# Nanobody substitutions against an actinomycete MarR regulator

The target is a MarR family transcriptional regulator from Actinomycetes, possibly one domain of the full protein.

Target sequence: MSAQPESPQDSTTTRLYLALGRLNRALRRDAKDATIGHGGLSALATLIEQGPQRAGTLAETEGITAPAMTRIVNSLVELGYVERTPDPADGRAQLVAPTTSGTALVLDKRAVRLRALQERLDRLSEDERAAVTTALAALENLTSEMS

The binder is a 126-residue nanobody. Both chains are numbered sequentially, without an antibody numbering scheme.

Starting binder: QVQLQESGGGLVMTGGSLRLSCAVSGRTVSTFNMAWFRQAPGKEREFVSGMNGNNGYTYSADSVKDRFTISRDKTKNTVYLQMNSLKPEDTAVYYCAAGDKRLGFLFVLLGPAAYWGQGTQVTVSS

The two are predicted to dock like this:
């Protein structure tokens, strides 16, 4: 039986992928409020960034089925984080929109994650912190959608 | 070069109104997510109201949401904060802040904005 070969290029990429994923998971564990899941927080953030939209459009953006998004939206409405409002373009249709409480929740969760990240950075050596600082521009370029 | 210049502050009686302006130069105001922050003496700077540059969605802190309204005038390249029913606890220096809308609306609401104005004083007396 043959072993599957590994590419040296994949080793560096694999390490970065794993490091980013592990860091993100660790920052999530440091958060104490688990009222809604990551799907709910993602949907809520999308509503804040893109504005009110139909649940079907939101499902497409989040890459999940319409029934799954309906369940998420129902939970967020029950918790007071989103509301349904009539679509001005078609009064028979409804838009999902974030409430003030929903926006506050996302902001709070991001503030907690930033504080947790700062604490982890503070545990690094001075050389390690300098390496992270030097890498920031490259990391930001990885997330750029502009050419 | 991007610059933000606030104006419209001053002394006002409780229950009164003011409109703050934030003139944007160097780039079109619609390229930014815009926000107002305030800082009272001895307190941390706090978020007041923000506007998503892409879709015009606004979000305001609970303490002001029914009294303050953020708006913009693209032809004057200016953002406004209409402040009604003012209370003594609204006394603060008010700052205009801008973040590139491609980086996201939530980014500017968290406070680390790319551009800040110098601030304008609002004093609400009894």
């Amino acid at each position: 039986m043959s072993a599957q070969p590994e590419s040296p290029q994949d080793s560096t990429t694999t390490r970065l992928y794993l490091a980013l994923g592990r860091l993100n998971r660790a920052l999530r564990r440091d958060a104490k409020d688990a009222t809604i899941g990551h799907g709910g927080l993602s949907a809520l953030a999308t509503l804040i960034e893109q504005g009110p939209q139909r649940a079907g459009t939101l499902a497409e953006t989040e890459g999940i089925t319409a029934p799954a998004m309906t369940r998420i939206v129902n939970s967020l409405v029950e918790l007071g984080y989103v509301e349904r409002t009539p679509d001005p373009a078609d009064g028979r249709a409804q838009l999902v929109a974030p409430t003030t409480s929903g926006t506050a929740l996302v902001l709070d969760k991001r503030a907690v994650r930033l504080r947790a990240l700062q604490e982890r950075l503070d545990r690094l050596s001075e050389d390690e912190r300098a390496a992270v600082t030097t890498a920031l521009a490259a990391l930001e370029n990885l997330t750029s959608e502009m050419s | 070069q991007v610059q933000l210049q606030e104006s419209g502050g001053g002394l006002v009686m409780t229950g009164g109104s003011l409109r703050l302006s934030c003139a944007v130069s160097g780039r079109t105001v619609s390229t930014f997510n815009m926000a107002w922050f305030r800082q009272a003496p001895g307190k941390e700077r706090e978020f007041v109201s923000g506007m998503n540059g892409n879709n015009g969605y606004t979000y305001s802190a609970d303490s002001v949401k029914d009294r303050f309204t953020i708006s913009r005038d693209k032809t004057k390249n200016t953002v406004y904060l209409q402040m009604n029913s003012l209370k003594p606890e609204d006394t603060a220096v008010y700052y205009c802040a801008a973040g590139d809308k491609r980086l996201g609306f939530l980014f500017v609401l968290l406070g680390p904005a790319a551009y800040w104005g110098q601030g304008t004083q609002v004093t609400v007396s009894s």

The site is mostly helical, spanning target residues A45 to G51 and T99 to L114. Initially, the binder's CDR2 loop reaches target E49 and Q50 through N52 and N55, and the area around target T103 through Y57 and Y59. Its CDR3 loop sets F105, L106, L109 and L110 against a patch that includes target I48, L107 and R110.

All structures and outcomes here are model predictions, with no experimental test behind them. Each variant is compared with the template, the best design up to that point, and all substitutions are in the binder.

## 1. Positions 102 and 104

Changing R to Q at position 102 and G to L at position 104 is expected to reduce affinity sharply. Binder R102 has no stable contact, while G104 grazes target E49. Leucine may crowd that spot or restrict the loop, but the variant cannot be placed reliably, so the cause is uncertain.

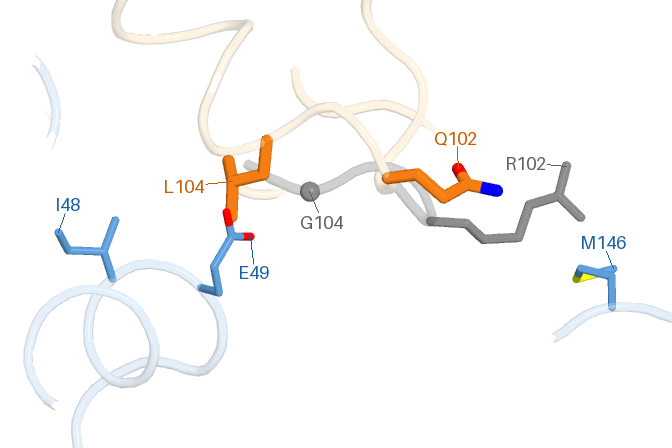
R to Q at 102 and G to L at 104, overlaid on the template's pose near target I48, E49 and M146, with old side chains gray, new ones orange and target residues blue. Each close-up shows one of several predicted models, with close polar atoms joined by dashes; the discussion ignores those that don't recur across predictions.

## 2. Positions 102 and 107

The combination of R to Y at position 102 and F to D at position 107 is predicted to be beneficial. Neither original residue holds a contact, nor does the new tyrosine, but binder D107 forms a salt bridge with target R110. That charge pairing may contribute, though its effect is not isolated. This variant becomes the template.

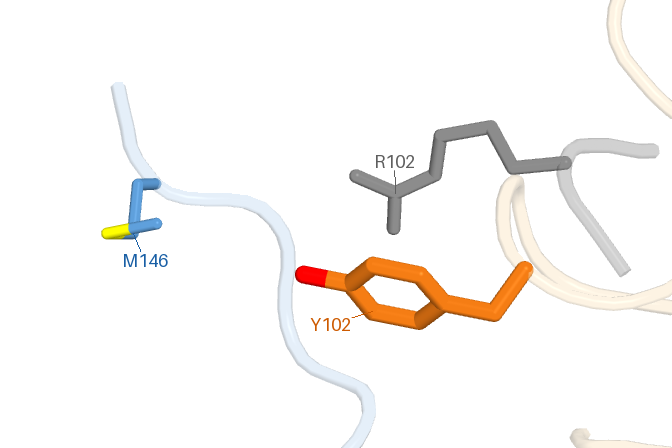
R to Y at 102, with target M146.

## 3. Positions 57 and 105

With Y to M at position 57 and F to P at position 105, a much weaker binder is expected. In the template, binder Y57 hydrogen-bonds to target T103, and the F105 backbone to target E49. Methionine lacks the hydroxyl and proline the backbone NH, so both bonds could suffer, but no dependable pose emerges to check this.

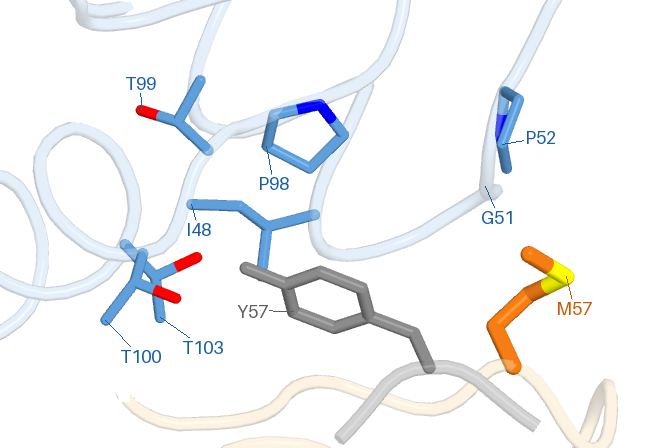
Y to M at 57, near target I48, P98 and T103.

## 4. Positions 52 and 54

Substituting N to V at position 52 and N to Y at position 54 is strongly disfavored by the calculation. Binder N52 hydrogen-bonds to the backbone of target I48 and E49, which a valine side chain cannot do; N54 only brushes E49. Losing those bonds is a plausible cause, although the variant's placement is unresolved.

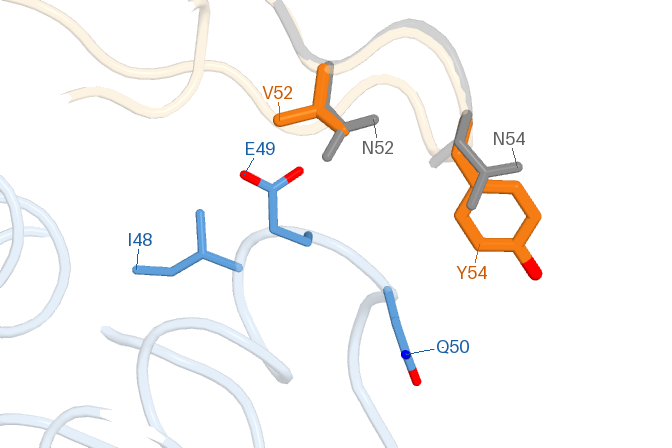
N to V at 52 and N to Y at 54, overlaid on the template's pose beside target I48, E49 and Q50.

## 5. Positions 55 and 106

Together, N to Y at position 55 and L to I at position 106 are predicted to be neutral. Binder Y55 trades a hydrogen bond to the target E49 backbone for packing against Q50 and G51. Binder I106 keeps most of leucine's contacts but loses target A45, and binder Y57 leaves target I48. Both substitutions seem tolerated, unless their effects cancel. The template stays.

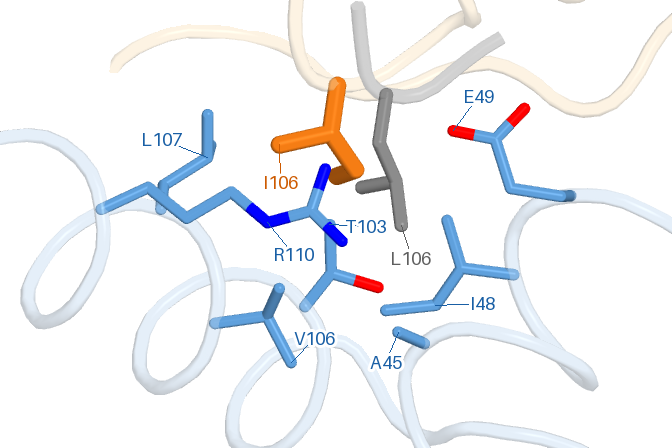
L to I at 106, among target A45, I48, E49, V106, L107 and R110.

## 6. Positions 102 and 112

Changing Y to N at position 102 and P to L at position 112 is expected to enhance affinity. Position 102 still has no lasting contact. Binder L112 just reaches target L114, which proline did not, while binder Y57 loses its packing on target I48. Added nonpolar contact or a freer backbone might help, but the contacts explain little. Both substitutions are carried forward.

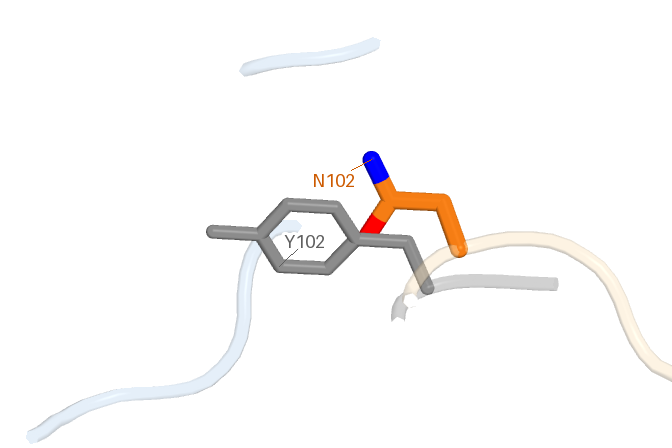
Y to N at 102, with no target residue near enough to draw.

## 7. Positions 106 and 109

The pair L to M at position 106 and L to F at position 109 is expected to hurt considerably. Binder M106 keeps leucine's partners, and F109 still rests on target L107. Elsewhere, binder Y57 gains target P98 but loses its hydrogen bond to T103. The new shapes may disturb how CDR2 sits, even though both remain hydrophobic.

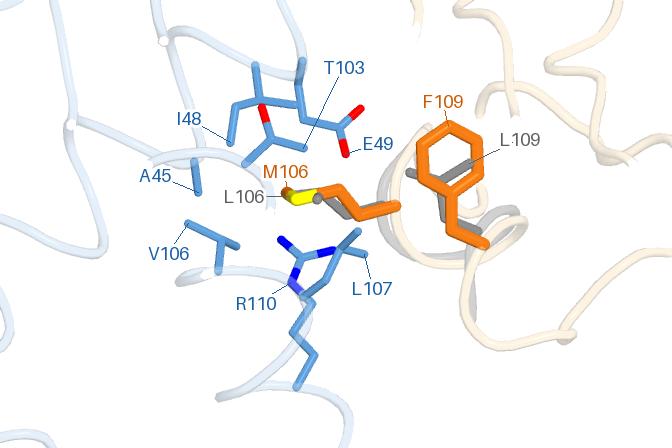
L to M at 106 and L to F at 109, with target I48, E49, L107 and R110.

## 8. Positions 55 and 103

A stronger binder is expected from N to T at position 55 with L to R at position 103. Binder T55 lightly touches target Q50 and G51, a smaller footprint than asparagine's, and position 103 has no persistent contact before or after. The salt bridge from binder D107 to target R110 disappears, so it seems dispensable. The contacts do not account for the gain. This is the new template.

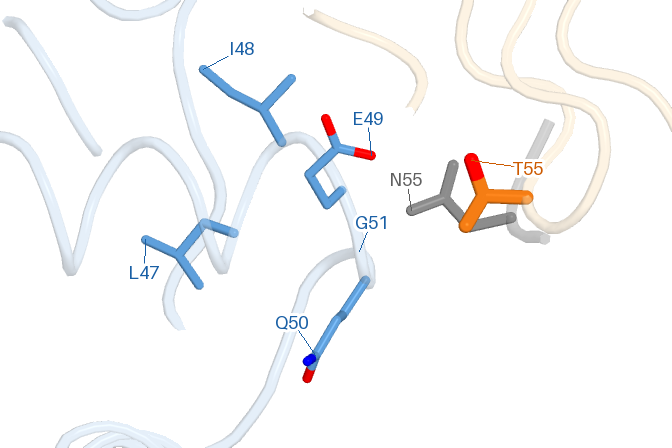
N to T at 55, near target E49, Q50 and G51.

## 9. Positions 106 and 110

Introducing L to R at position 106 and L to V at position 110 is predicted to be highly deleterious. Binder R106 gains a salt bridge with target E49 but puts positive charge beside target R110, and the shorter V110 no longer reaches target A111. Binder D107 regains its salt bridge, while N52 and Y57 lose hydrogen bonds to target I48 and T103. Charge pairs apparently cannot offset the poorer fit.

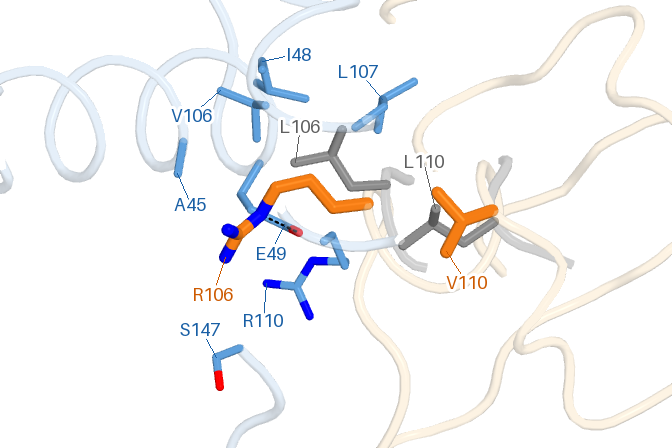
L to R at 106 and L to V at 110, with target I48, E49, L107 and R110.

## 10. Positions 104 and 105

The calculation strongly disfavors G to T at position 104 with F to K at position 105. Binder T104 adds a hydrogen bond to target E49, but K105 gives up phenylalanine's packing on target I48. The pose shifts, breaking the bonds from binder N52 to target I48 and binder Y57 to target T103. Lost nonpolar packing, lost glycine flexibility or both could be responsible.

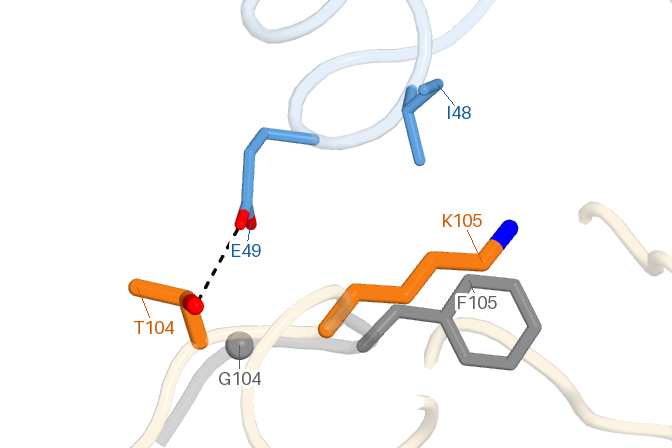
G to T at 104 and F to K at 105, beside target I48 and E49.

## 11. Positions 107 and 109

Changing D to Y at position 107 and L to Y at position 109 is expected to reduce affinity greatly. In the template, binder D107 only skims target R110, and L109 lies against target L107. The rings may be too bulky here, but without a trustworthy pose that remains conjecture.

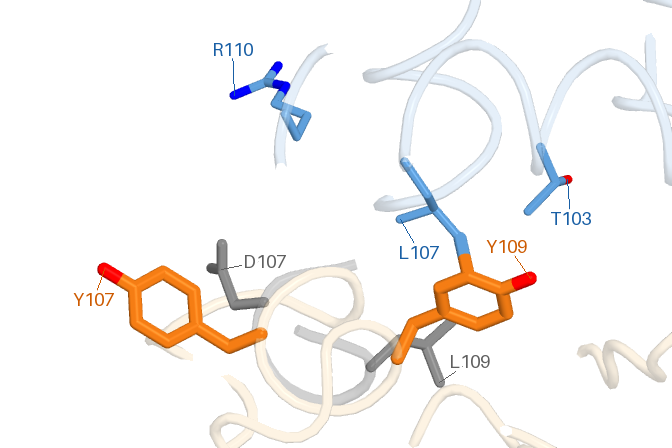
D to Y at 107 and L to Y at 109, with target T103, L107 and R110.

## 12. Positions 59 and 112

Y to D at position 59, paired with L to M at position 112, is expected to hurt badly. Binder Y59 spans target T100, T103, A104 and L107, whereas aspartate keeps only T103. Binder M112 preserves the contact with target L114, making the missing ring the likelier cause. Binder Y57 also loses its hydrogen bond, and the returning D107 salt bridge brings no rescue.

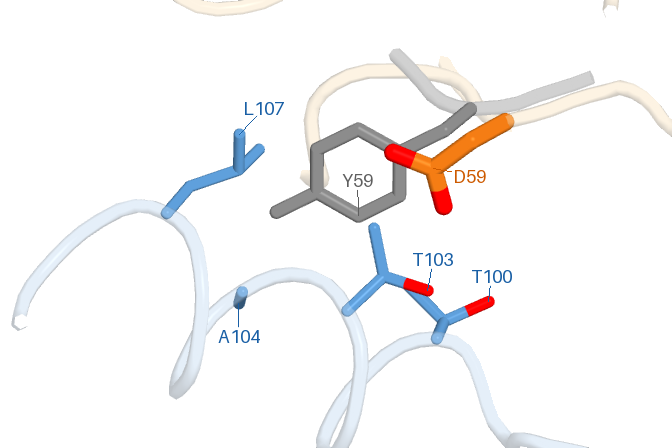
Y to D at 59, facing target T100, T103, A104 and L107.

## 13. Positions 59 and 107

A far weaker binder is expected from Y to E at position 59 with D to Y at position 107. Binder E59 hydrogen-bonds to target T103 but covers much less surface than tyrosine, and Y107 grazes target E49 instead of R110. The binder shifts, and its L106 loses target L107. Again, an acid seems a poor replacement for the ring.

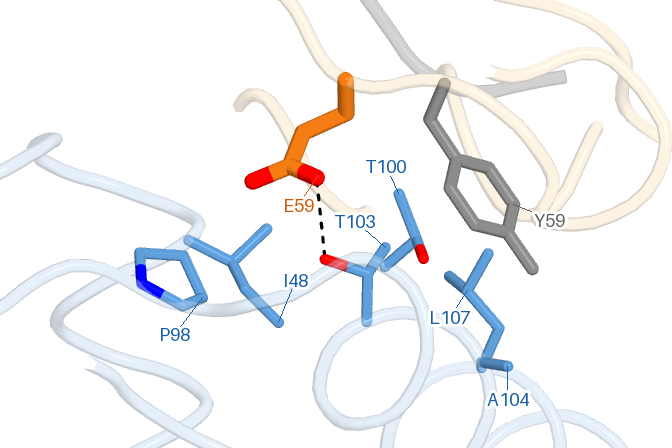
Y to E at 59, near target T100, T103, A104 and L107.

## 14. Positions 55 and 59

Combining T to V at position 55 and Y to G at position 59 is predicted to be deleterious. Binder V55 remains peripheral, near target Q50, while G59 loses all of tyrosine's packing. Binder F47 picks up target L107, but N52 and Y57 lose bonds to target I48 and T103. The penalty is milder than with the acids, perhaps because glycine brings no charge, though the accompanying substitutions differ.

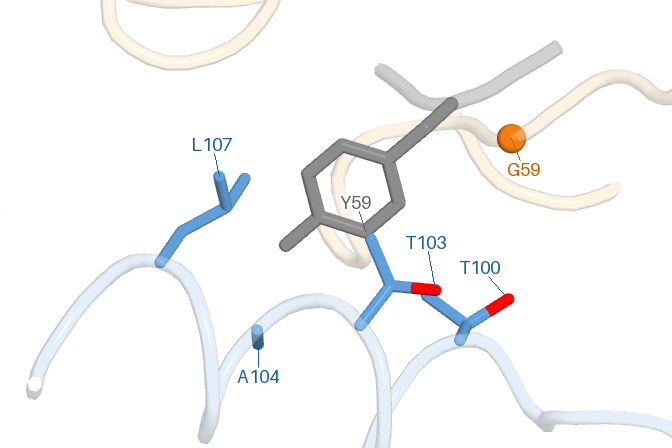
Y to G at 59, opposite target T100, T103, A104 and L107.

## 15. Positions 55 and 105

The calculation disfavors T to N at position 55 with F to L at position 105. The restored binder N55 hydrogen-bonds to the target Q50 backbone, and L105 still packs against target I48. However, the pose moves, and binder N52, Y57 and Y59 lose their links to target I48, T103 and T100, respectively. Phenylalanine may seat the binder better, although undoing the threonine could also matter.

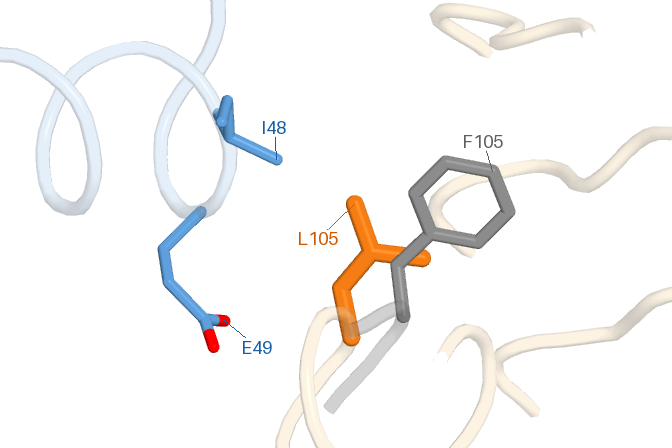
F to L at 105, beside target I48 and E49.

## 16. Positions 109 and 110

L to R at position 109 with L to F at position 110 is expected to reduce affinity substantially. Binder R109 still meets target L107, F110 extends to target L114, and binder R103 gains a salt bridge with target E140. Meanwhile, binder Y57 loses its hydrogen bond, and Y59 leaves target T100 and A104. The larger CDR3 side chains may be pushing CDR2 out of place.

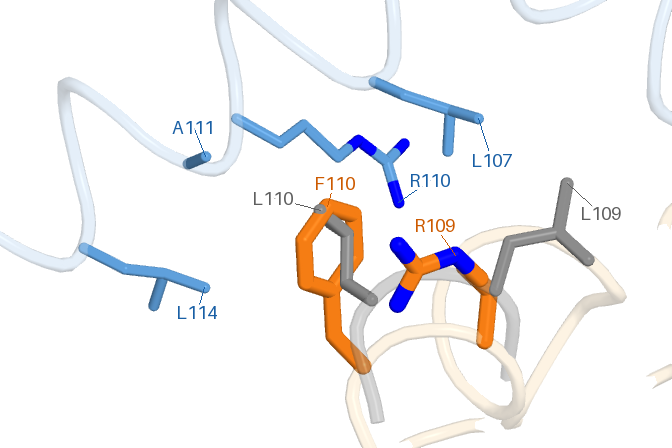
L to R at 109 and L to F at 110, with target L107, R110, A111 and L114.

## 17. Positions 109 and 110

Pairing L to R at position 109 with L to V at position 110 is also predicted to be highly deleterious, and the binding geometry is uncertain. The template's leucines both cover target L107. Arginine, shared with the previous variant, may suit that nonpolar surface poorly, but neither variant tests it alone.

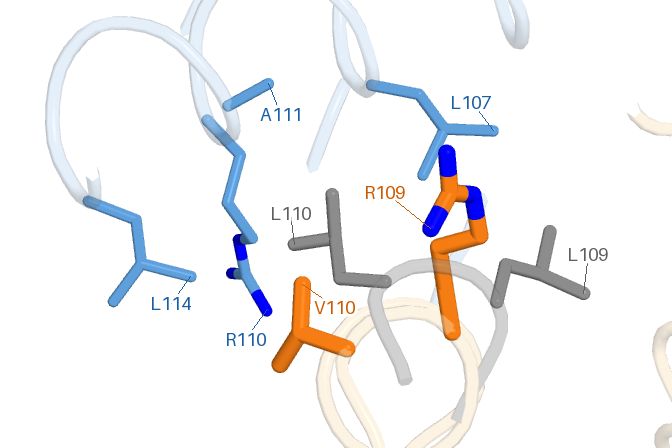
L to R at 109 and L to V at 110, with target L107, R110, A111 and L114.

## 18. Positions 52 and 106

With N to D at position 52 and L to I at position 106, affinity is expected to fall steeply. Binder D52 loses asparagine's hydrogen bonds to the target backbone and places negative charge near target E49. Binder I106 loses target L107. Since isoleucine appeared tolerated in variant 5, on an earlier template, aspartate is the stronger suspect.

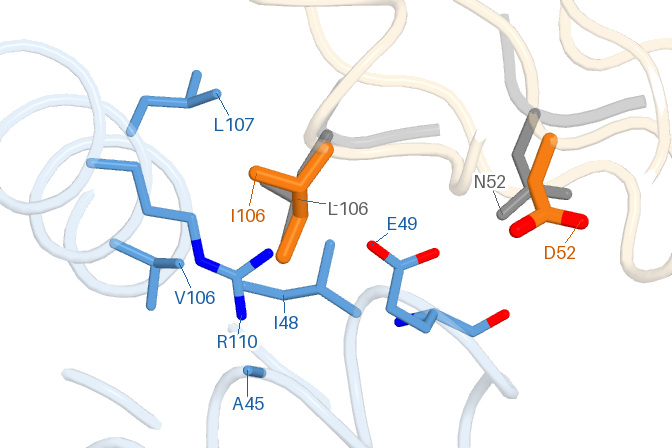
N to D at 52 and L to I at 106, with target I48, E49, L107 and R110.

## The final design and what the target wants

Variant 8 is the best overall and is expected to be a much stronger binder than the start, with a confidently modelled interface. It carries T55, N102, R103, D107 and L112.

Final binder: QVQLQESGGGLVMTGGSLRLSCAVSGRTVSTFNMAWFRQAPGKEREFVSGMNGNTGYTYSADSVKDRFTISRDKTKNTVYLQMNSLKPEDTAVYYCAAGDKNRGFLDVLLGLAAYWGQGTQVTVSS

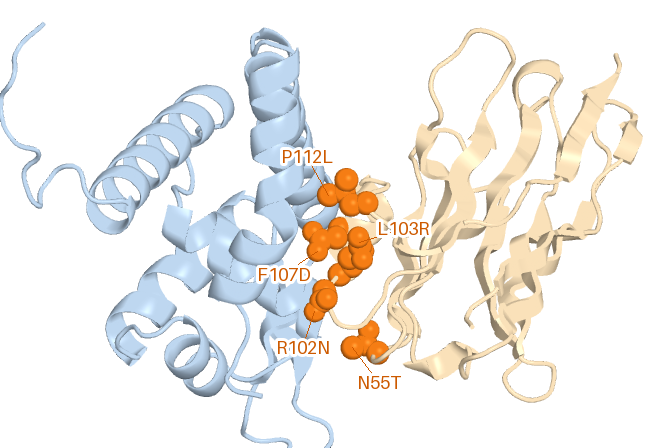
The final complex, with the target pale blue, the binder pale orange and side chains that differ from the start as orange spheres.

The predictions favor keeping the original interface core, though paired substitutions leave individual contributions uncertain. In CDR2, they favor a neutral hydrogen-bond donor, N52, for the backbone of target I48 and E49. Binder Y57 supplies a hydroxyl for target T103, a bond lost in many disfavored variants, and Y59 lays a ring across target T100, T103, A104 and L107.

In CDR3, they favor glycine at 104, phenylalanine at 105 against target I48, and a branched aliphatic residue at 106, preferably leucine, between target I48 and L107. The backbone at binder positions 105 and 106 bonds to target E49. Leucines at 109, 110 and 112 cover the nonpolar strip of target L107, A111 and L114.

The predicted gains come from the margins, at binder positions 55, 102, 103, 107 and 112. The calculations argue against acids at 52 or 59, positive charge at 105, 106 or 109, aromatic rings at 109 or 110, and new salt bridges bought at the cost of core packing and hydrogen bonds.